The starting design is an antibody Fv that sits across the strands and neighbouring helices of an HMA domain-containing protein from Leadbetterella byssophila. Every structure and every shift in binding described here is computed, not measured.

Target sequence: MKEPHPQLPELMQRIIFRTDPPSLLKLETLSIELKNVGISNFDVDFETCEISVVCPHVKSIQQVECALRKAGFKCPRLK

Starting design: VH: QVQLKESGPGLVAPSQSLSITCTVSGFSLAFVHMNWVRQPPGKGLEWLGMIDFLGKTSYNSALKSRLSISKDNSKSQVFLKMNSLHTDDTARYYCARTKQLEFAYWGQGTTLTVSS VL: DIQMTQSPASLSASVGETVTITCRASGNIYYQLAWYQQKQGKSPQLLVYYVDILADGVPSRFSGSGSGTQYSLKINSLQPEDFGSYYCQHIFNLPYTFGGGTKLEIK

Modelled complex:
Amino acid sequence: MKEPHPQLPELMQRIIFRTDPPSLLKLETLSIELKNVGISNFDVDFETCEISVVCPHVKSIQQVECALRKAGFKCPRLK
Amino acid sequence: QVQLKESGPGLVAPSQSLSITCTVSGFSLAFVHMNWVRQPPGKGLEWLGMIDFLGKTSYNSALKSRLSISKDNSKSQVFLKMNSLHTDDTARYYCARTKQLEFAYWGQGTTLTVSS
Amino acid sequence: DIQMTQSPASLSASVGETVTITCRASGNIYYQLAWYQQKQGKSPQLLVYYVDILADGVPSRFSGSGSGTQYSLKINSLQPEDFGSYYCQHIFNLPYTFGGGTKLEIK
Repeated sequence: MKEPHPQLPELMQRIIFRTDPPSLLKLETLSIELKNVGISNFDVDFETCEISVVCPHVKSIQQVECALRKAGFKCPRLK
Repeated sequence: QVQLKESGPGLVAPSQSLSITCTVSGFSLAFVHMNWVRQPPGKGLEWLGMIDFLGKTSYNSALKSRLSISKDNSKSQVFLKMNSLHTDDTARYYCARTKQLEFAYWGQGTTLTVSS
Repeated sequence: DIQMTQSPASLSASVGETVTITCRASGNIYYQLAWYQQKQGKSPQLLVYYVDILADGVPSRFSGSGSGTQYSLKINSLQPEDFGSYYCQHIFNLPYTFGGGTKLEIK
């Protein structure tokens, strides 16, 4: 039996959140907050309001959500 | 309707400088990362550098002393400058935009020839 | 910096054959591996990302696999439109380096 990306939740190397609209100030703060938890690789899709983040394991999902809220995003939702 | 188009001088003498412009449409530069990639004739792709949405740059370590990337969000333009050109810098130069971290959108590229 | 070593550099195959292209990273890239197809005279196009997810419009005869430092692209039942060059790239961290490429030619 083939397992696509086994342990994806624990080996989730890419996390996508749908959020309220970004702004440069929020993104600047987000960059700082993510760097504080060891995450430097992320991208934003302005049209869908999605933030994609590279992180090493499942506990990083909570850290990313926390960073989003600290940066001023009000309604981050895991996609 | 995401579009990227590179424009540059075509032919440049050795030791001179290169300036290539990537003009974009269909999106805002303020919220994307933009990358530069080159390809010498008959050879592979070489990542040159990136400018992130905050304007921070990162460069290929072998080339970083000669490279400068900048952008003007209001003009929808990204700029690549390279100093002290060698004939080995002859290549097709591409700009590329990420989507969810991947290089999903590429320009058609512009050819630079470095020759006496 | 993480370097990508791609093999083979060139490959000749007939329509209907199955081929495999490999890519080795000099350090763990945690599944952050993409493949690009470049047809002669054209810009590269994203083919596969996150190891094994096909980009939109890519036929199911393409498949990716791998983990850690070792990754592969497999093309089943080659078609005439599949000939060209293929590049791997990691996007785990900066710099986002490419493999040296594989030129796939019709036999």

Numbering is sequential along each chain, with no antibody scheme. Binder residues are labelled heavy or light; the rest are the target's.

At the centre, heavy Gln100 and heavy Leu101 of CDR-H3 make backbone hydrogen bonds to the target's Asp43, while heavy Glu102 forms a salt bridge with Arg14. On one flank, heavy Phe31 and heavy Phe53 cover a hydrophobic patch around Leu27. On the other, the light chain meets Gln13, Arg14, Asn41 and Val54.

The first mutant is heavy K99W + light Y30N. Heavy Lys99 grazes Asp43 and Asp45, and light Tyr30 rests on Gln13. Predicted affinity falls sharply, and the complex cannot be modelled reliably. A bulky indole may suit this acidic spot less well than lysine, though either substitution could be responsible.

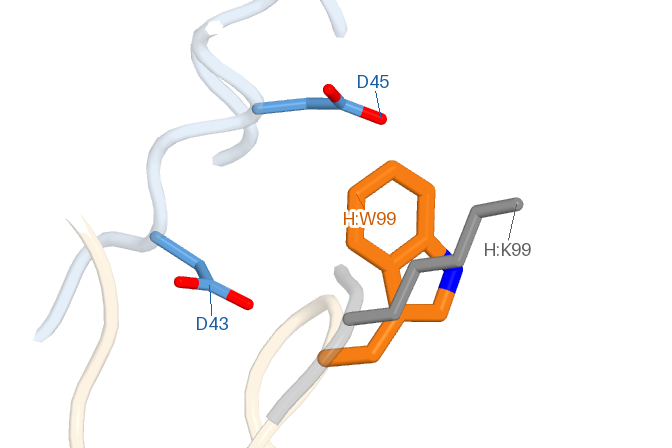
Heavy K99W is shown near Asp43 and Asp45, with the old side chain gray, the new one orange and target residues blue. Throughout, dashed lines are the polar contacts of just the one model drawn; the text follows the consensus of the predictions, so the two can differ.

Next comes heavy F31Y + heavy L101N + light D52S. Heavy Phe31 covers the patch around Leu24, Leu27 and Phe46; heavy Leu101 lies against Arg14, Ser52 and Asn41 through Asp43; light Asp52 skims His5. The mutant ranks far worse than the start, with no trustworthy placement. Burying a polar amide in place of the central leucine is one plausible cost.

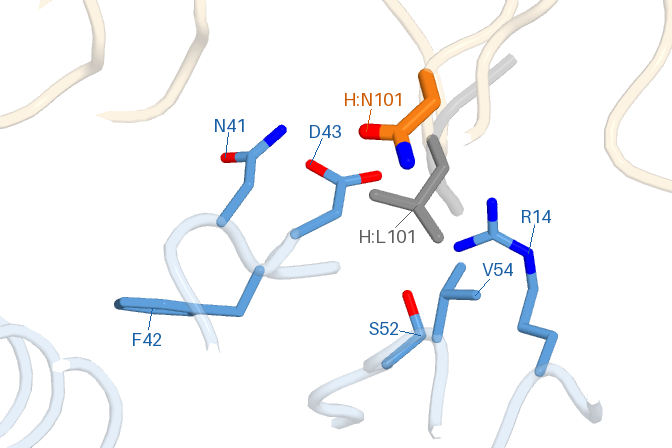
Heavy L101N appears with Arg14, Phe42, Asp43 and Ser52.

In heavy Q100H + light Q32N, heavy Gln100 starts out hydrogen-bonded to Glu50 and, through its backbone, to Arg14 and Asp43. Light Gln32 bonds to Arg14 and touches Val54. Predicted affinity rises, making this the current lead. Both new residues keep those contacts, and heavy His100 also packs against Ile16, Glu50 and Ser52 and hydrogen-bonds to Ser52, although heavy Leu101 loses touch with Arg14 and Ser52. A flat ring with polar nitrogens probably suits this mixed surface, but the light substitution may contribute.

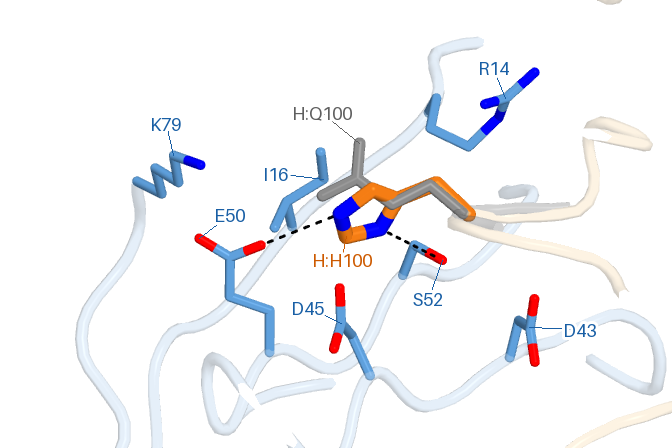
Heavy Q100H is drawn with Ile16, Asp43, Glu50 and Ser52.

Built on that lead, heavy A30I + light Y30E replaces an alanine touching Leu24 and a tyrosine now resting on Met12. Computed binding goes down steeply, leaving no dependable structure. Isoleucine might crowd the helix, or glutamate might be repelled by Glu10.

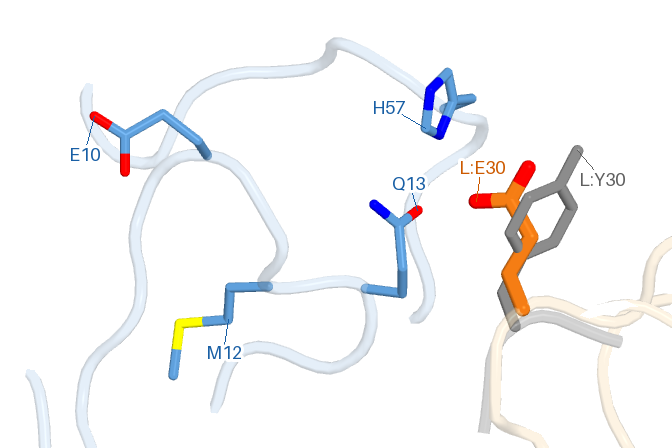
Light Y30E is shown beside Glu10, Met12 and Gln13.

Heavy H33N + heavy T98N alters two neighbours of Asp43. Heavy His33 leans on it while bonding to the Phe42 backbone, and heavy Thr98 hydrogen-bonds to it. This mutant is predicted to bind more weakly than the lead. Heavy Asn33 keeps only the Phe42 bond, and heavy Asn98 scarcely reaches Asp43, so a looser hold on that aspartate is the likely cause.

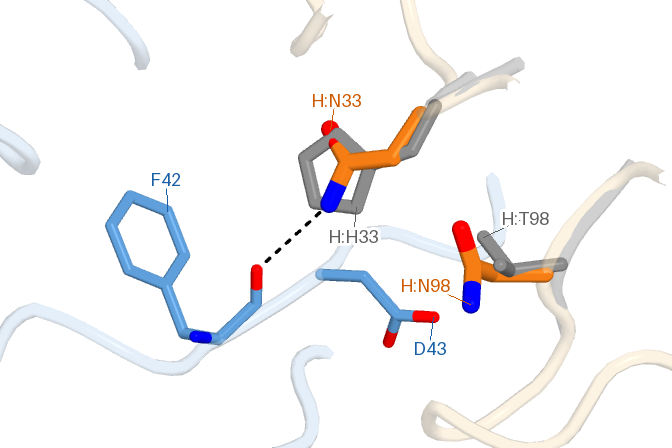
Heavy H33N + heavy T98N appears with Phe42 and Asp43.

Light Y30F + light Y50E removes two tyrosines: the first lies on Met12, and the second lies along Arg14 and bonds to its backbone. Predicted affinity is essentially unchanged, and the lead stays. Light Glu50 forms a salt bridge with Arg14, but light Phe30 only brushes the target, and heavy-chain packing on Ser23, Leu24 and Leu27 thins. Gain and loss may cancel.

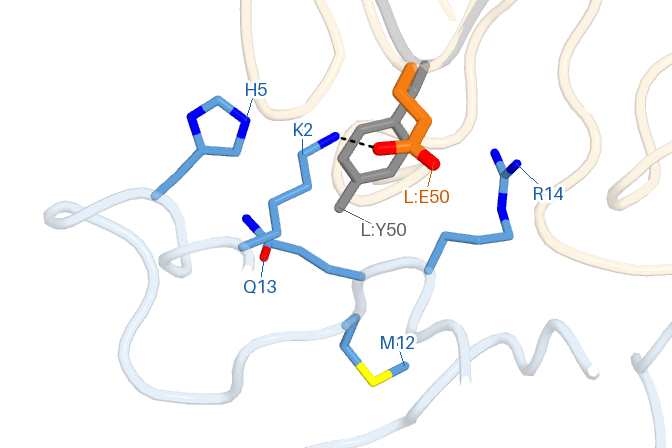
Light Y50E is drawn with His5, Gln13 and Arg14.

Consider heavy L101R + light Y31Q + light Y50Q. Heavy Leu101 sits against Asn41 through Asp43, light Tyr31 grazes Met12, and light Tyr50 holds Arg14. The mutant ranks far worse, and its binding geometry is uncertain. A partly buried positive charge close to Arg14 is a reasonable suspect.

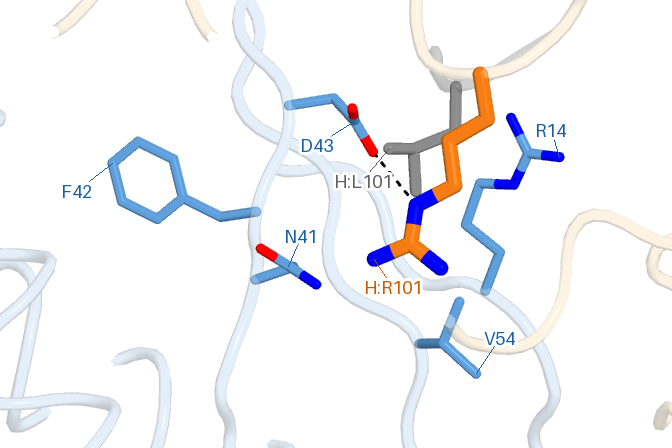
Heavy L101R is shown among Arg14, Asn41, Phe42 and Asp43.

Heavy L101V + light Y30H + light Y31A changes that same leucine and the two tyrosines beside Met12. Predicted affinity is lower. Heavy Val101 keeps the Asp43 backbone bond and trades Asn41 for Val54, while light His30 merely skims Pro56 and light Ala31 has no lasting contact. Light Phe92 gains Pro56, but packing around Leu24 thins. The smaller side chains probably cover the surface less well.

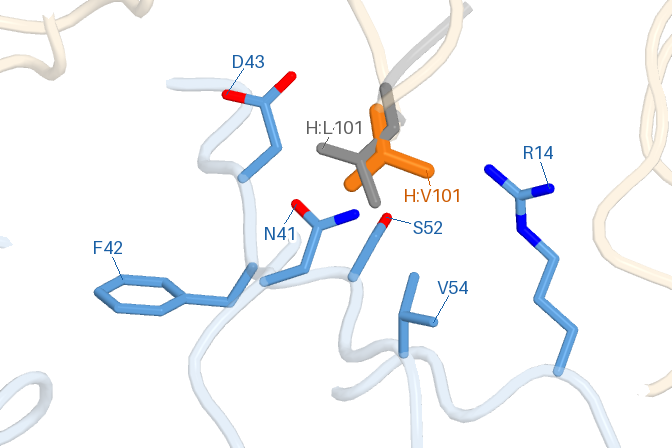
Heavy L101V appears with Asn41, Phe42, Asp43 and Val54.

In heavy F31Y + heavy L101R + light N32T, the outgoing residues are the phenylalanine on the Leu24 patch, the central leucine by Phe42, and the asparagine bonded to Arg14. Computed binding goes far down, with no credible pose to inspect. Arginine at heavy 101 again accompanies a large loss, consistent with charge repulsion, though it is never tested alone.

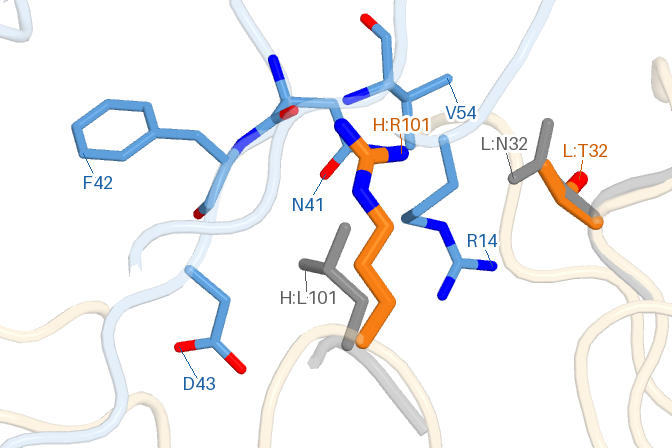
Heavy L101R + light N32T is laid onto the earlier design's pose near Arg14, Asp43 and Val54.

Heavy R97A + light N32D + light Y50D replaces an arginine with no stable target contact and two hydrogen-bond partners of Arg14. The mutant is predicted to bind much more weakly, and no reliable complex emerges. Acids beside an arginine look attractive, but with heavy Glu102 already there, extra carboxylates may repel one another. Losing heavy Arg97 could also unsettle CDR-H3.

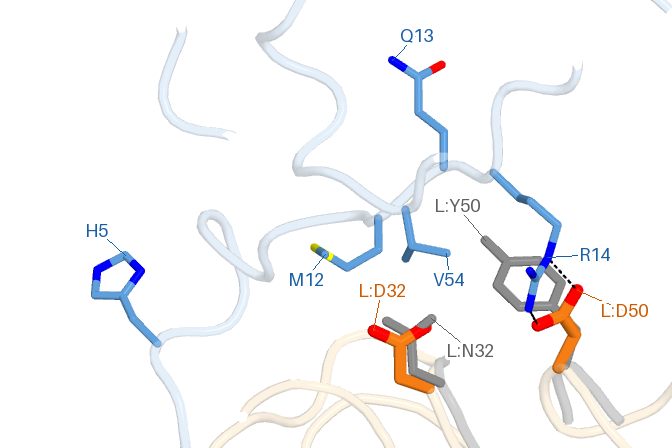
Light N32D + light Y50D is drawn with Met12, Arg14 and Val54.

Now take heavy H33N + heavy K99R + heavy E102D. Heavy His33 touches Phe42 and Asp43, while heavy Lys99 and heavy Glu102 form salt bridges with Asp45 and Arg14, respectively. Predicted affinity falls. Both bridges and the Phe42 bond survive, but heavy Asn33 lacks the histidine's contact with Asp43, and some packing around Leu24 disappears. Lost packing seems a likelier cause than charge.

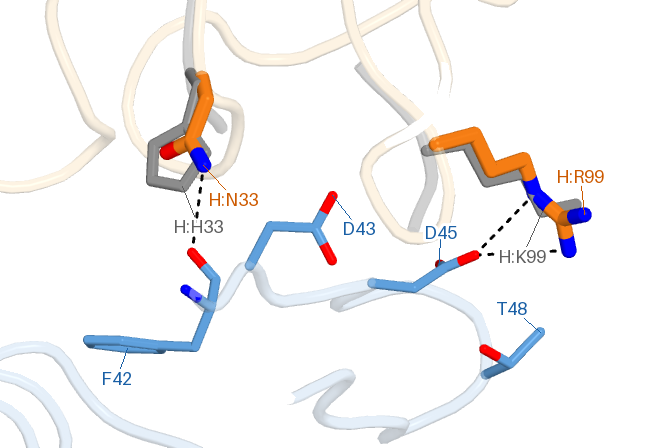
Heavy H33N + heavy K99R is shown with Phe42, Asp43 and Asp45.

Light Y31N + light F92L swaps a tyrosine that skims Met12 and a phenylalanine that touches Val54 and bonds through its backbone to Asn41. It ranks about level with the lead and is not kept. Light Asn31 makes no persistent contact, while light Leu92 retains the Asn41 bond and packs against Met12 instead. Neither ring appears essential here.

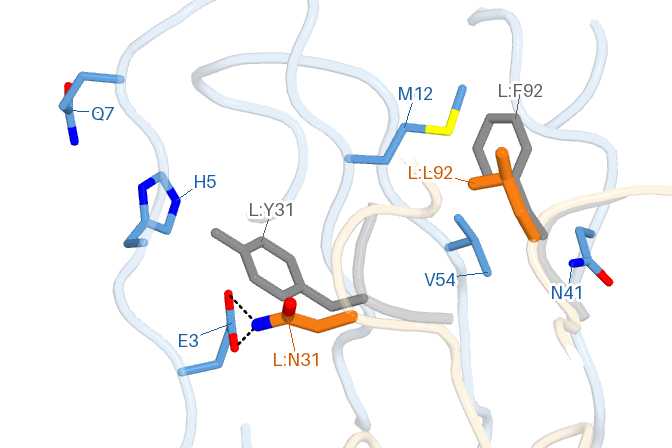
Light Y31N + light F92L appears with Met12, Asn41 and Val54.

Heavy L101H + light I91A changes the leucine lying along Asn41 through Asp43 and an isoleucine whose backbone bonds to Asn41. Computed binding goes down. Light Ala91 keeps its bond, and heavy His101 packs broadly and hydrogen-bonds to Asn41 and Ser52. However, the bonds from heavy 101 and heavy Thr98 to Asp43 vanish, and heavy His100 leaves Ile16. The new contacts apparently do not repay the disturbance to the centre.

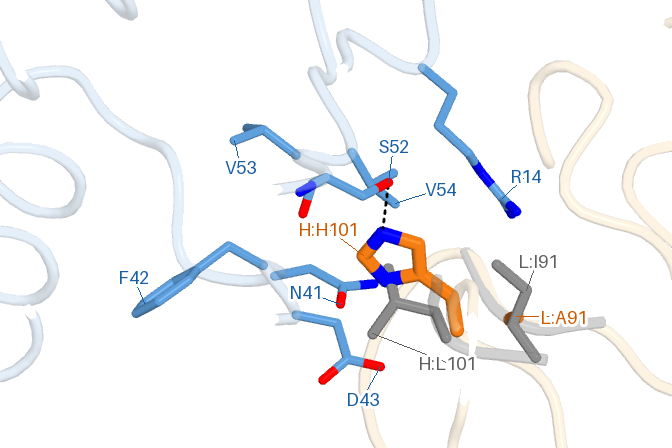
Heavy L101H + light I91A is drawn with Asn41, Asp43 and Ser52.

Heavy E102D + light I91V shortens the glutamate paired with Arg14 and the isoleucine backbone-bonded to Asn41. The mutant ranks better and becomes the current lead. Both interactions persist, and light Asn32 loses its contact with Val54, so the contacts do not explain the gain.

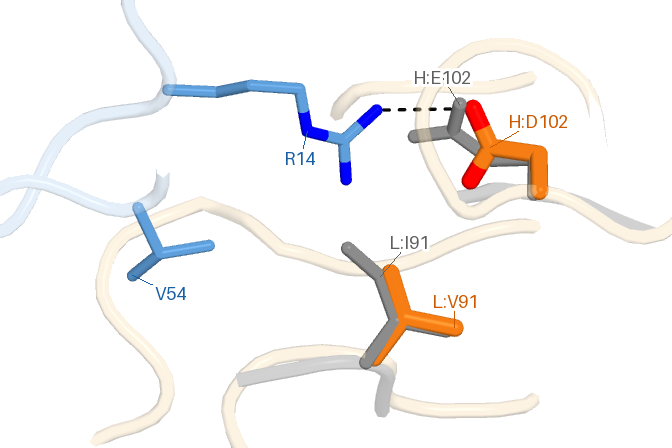
Heavy E102D + light I91V is shown with Arg14 and Val54.

In heavy H33N + heavy F53L + heavy L101F, the outgoing histidine touches Phe42 and Asp43, the phenylalanine covers Leu27, Phe42 and Val44, and the leucine lies along Asn41 through Asp43. Predicted affinity is higher, and all three substitutions carry forward. Heavy Phe101 extends to Arg14, Ser52 and Val53 while keeping the Asp43 backbone bond. Heavy Asn33 now bonds to Asp43 as well as Phe42, and heavy Leu53 covers the same patch as before. Heavy Arg97 gains a salt bridge with Glu47, although CDR-L3 loses its bonds to Asn41.

The larger ring plausibly fills the centre better, but the credit cannot be divided. Heavy H33N also occurs in two mutants that rank worse, where it lacks the Asp43 bond, so its value may depend on its neighbours.

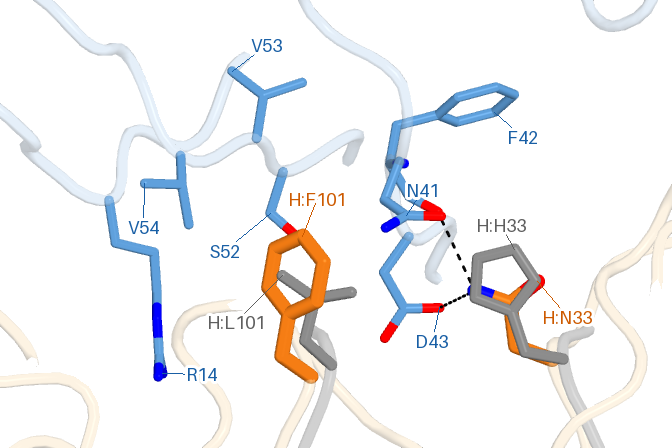
Heavy H33N + heavy L101F appears with Phe42, Asp43, Ser52 and Val53.

Heavy F101Y + light D52H adds a hydroxyl to that central ring and replaces an aspartate with no consistent target contact. Computed binding holds about steady, so the lead stands. Heavy Tyr101 adds hydrogen bonds to Asn41 and the Val54 backbone, while light His52 stays unengaged. The bonds may only offset the cost of stripping water from the hydroxyl.

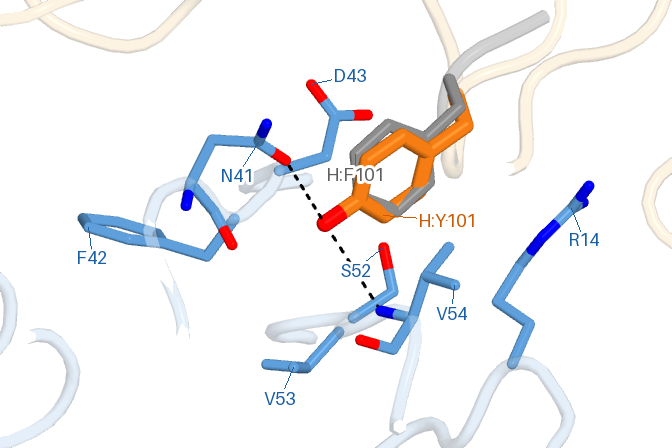
Heavy F101Y is drawn with Asn41, Asp43 and Val54.

Light Y50S + light F92L replaces the tyrosine lying along Arg14 and the phenylalanine now touching Met12 and Val54. This mutant is predicted to bind more tightly and takes the lead. Light Ser50 hydrogen-bonds to Arg14, and light Leu92 keeps Met12. Nearby, light Tyr30 bonds to Glu10, light Tyr31 meets Gln13, and light Asn32 bonds to the Met12 backbone. Removing bulk may let CDR-L1 settle closer.

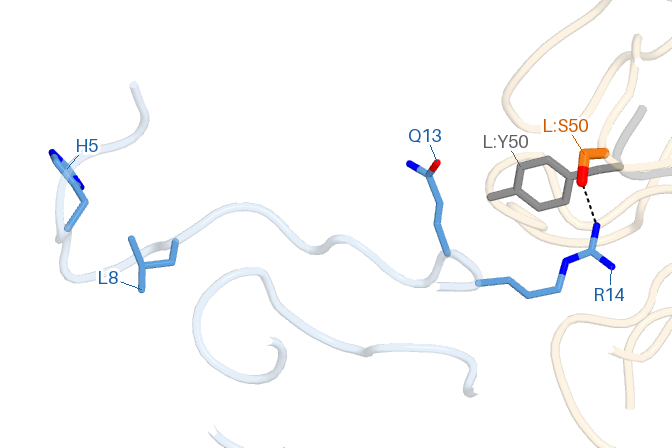
Light Y50S is shown with His5, Leu8, Gln13 and Arg14.

That mutant is the best overall, ranking far better than the start, with a confidently modelled interface. It carries heavy H33N + F53L + Q100H + L101F + E102D and light Q32N + Y50S + I91V + F92L.

Final design: VH: QVQLKESGPGLVAPSQSLSITCTVSGFSLAFVNMNWVRQPPGKGLEWLGMIDLLGKTSYNSALKSRLSISKDNSKSQVFLKMNSLHTDDTARYYCARTKHFDFAYWGQGTTLTVSS VL: DIQMTQSPASLSASVGETVTITCRASGNIYYNLAWYQQKQGKSPQLLVYSVDILADGVPSRFSGSGSGTQYSLKINSLQPEDFGSYYCQHVLNLPYTFGGGTKLEIK

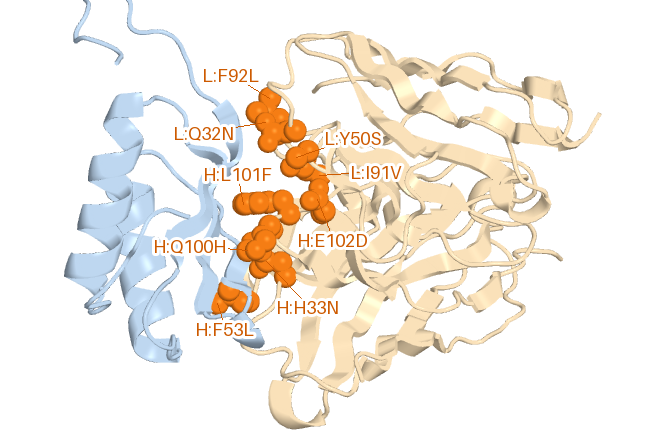
The whole final complex shows the target in pale blue and the binder in pale orange, with side chains that differ from the start as orange spheres.

Against this target, the predictions favor a CDR-H3 whose backbone bonds to Arg14 and Asp43, with histidine at heavy 100 facing Ile16, Glu50 and Ser52, and phenylalanine or tyrosine at heavy 101. Around that centre they favor hydrogen-bond partners for Asp43 at heavy 33 and 98, positive side chains at heavy 97 and 99 for Glu47 and Asp45, and an acid at heavy 102 for Arg14. The flanks suit hydrophobic residues at heavy 31, heavy 53 and light 92, and small neutral polar ones at light 32 and 50.

Because the substitutions come in groups, the warnings are inferences. The predictions argue against arginine or a small polar residue at heavy 101, a bulky aromatic at heavy 99, several acids crowded around Arg14, and changes that loosen the hold on Asp43.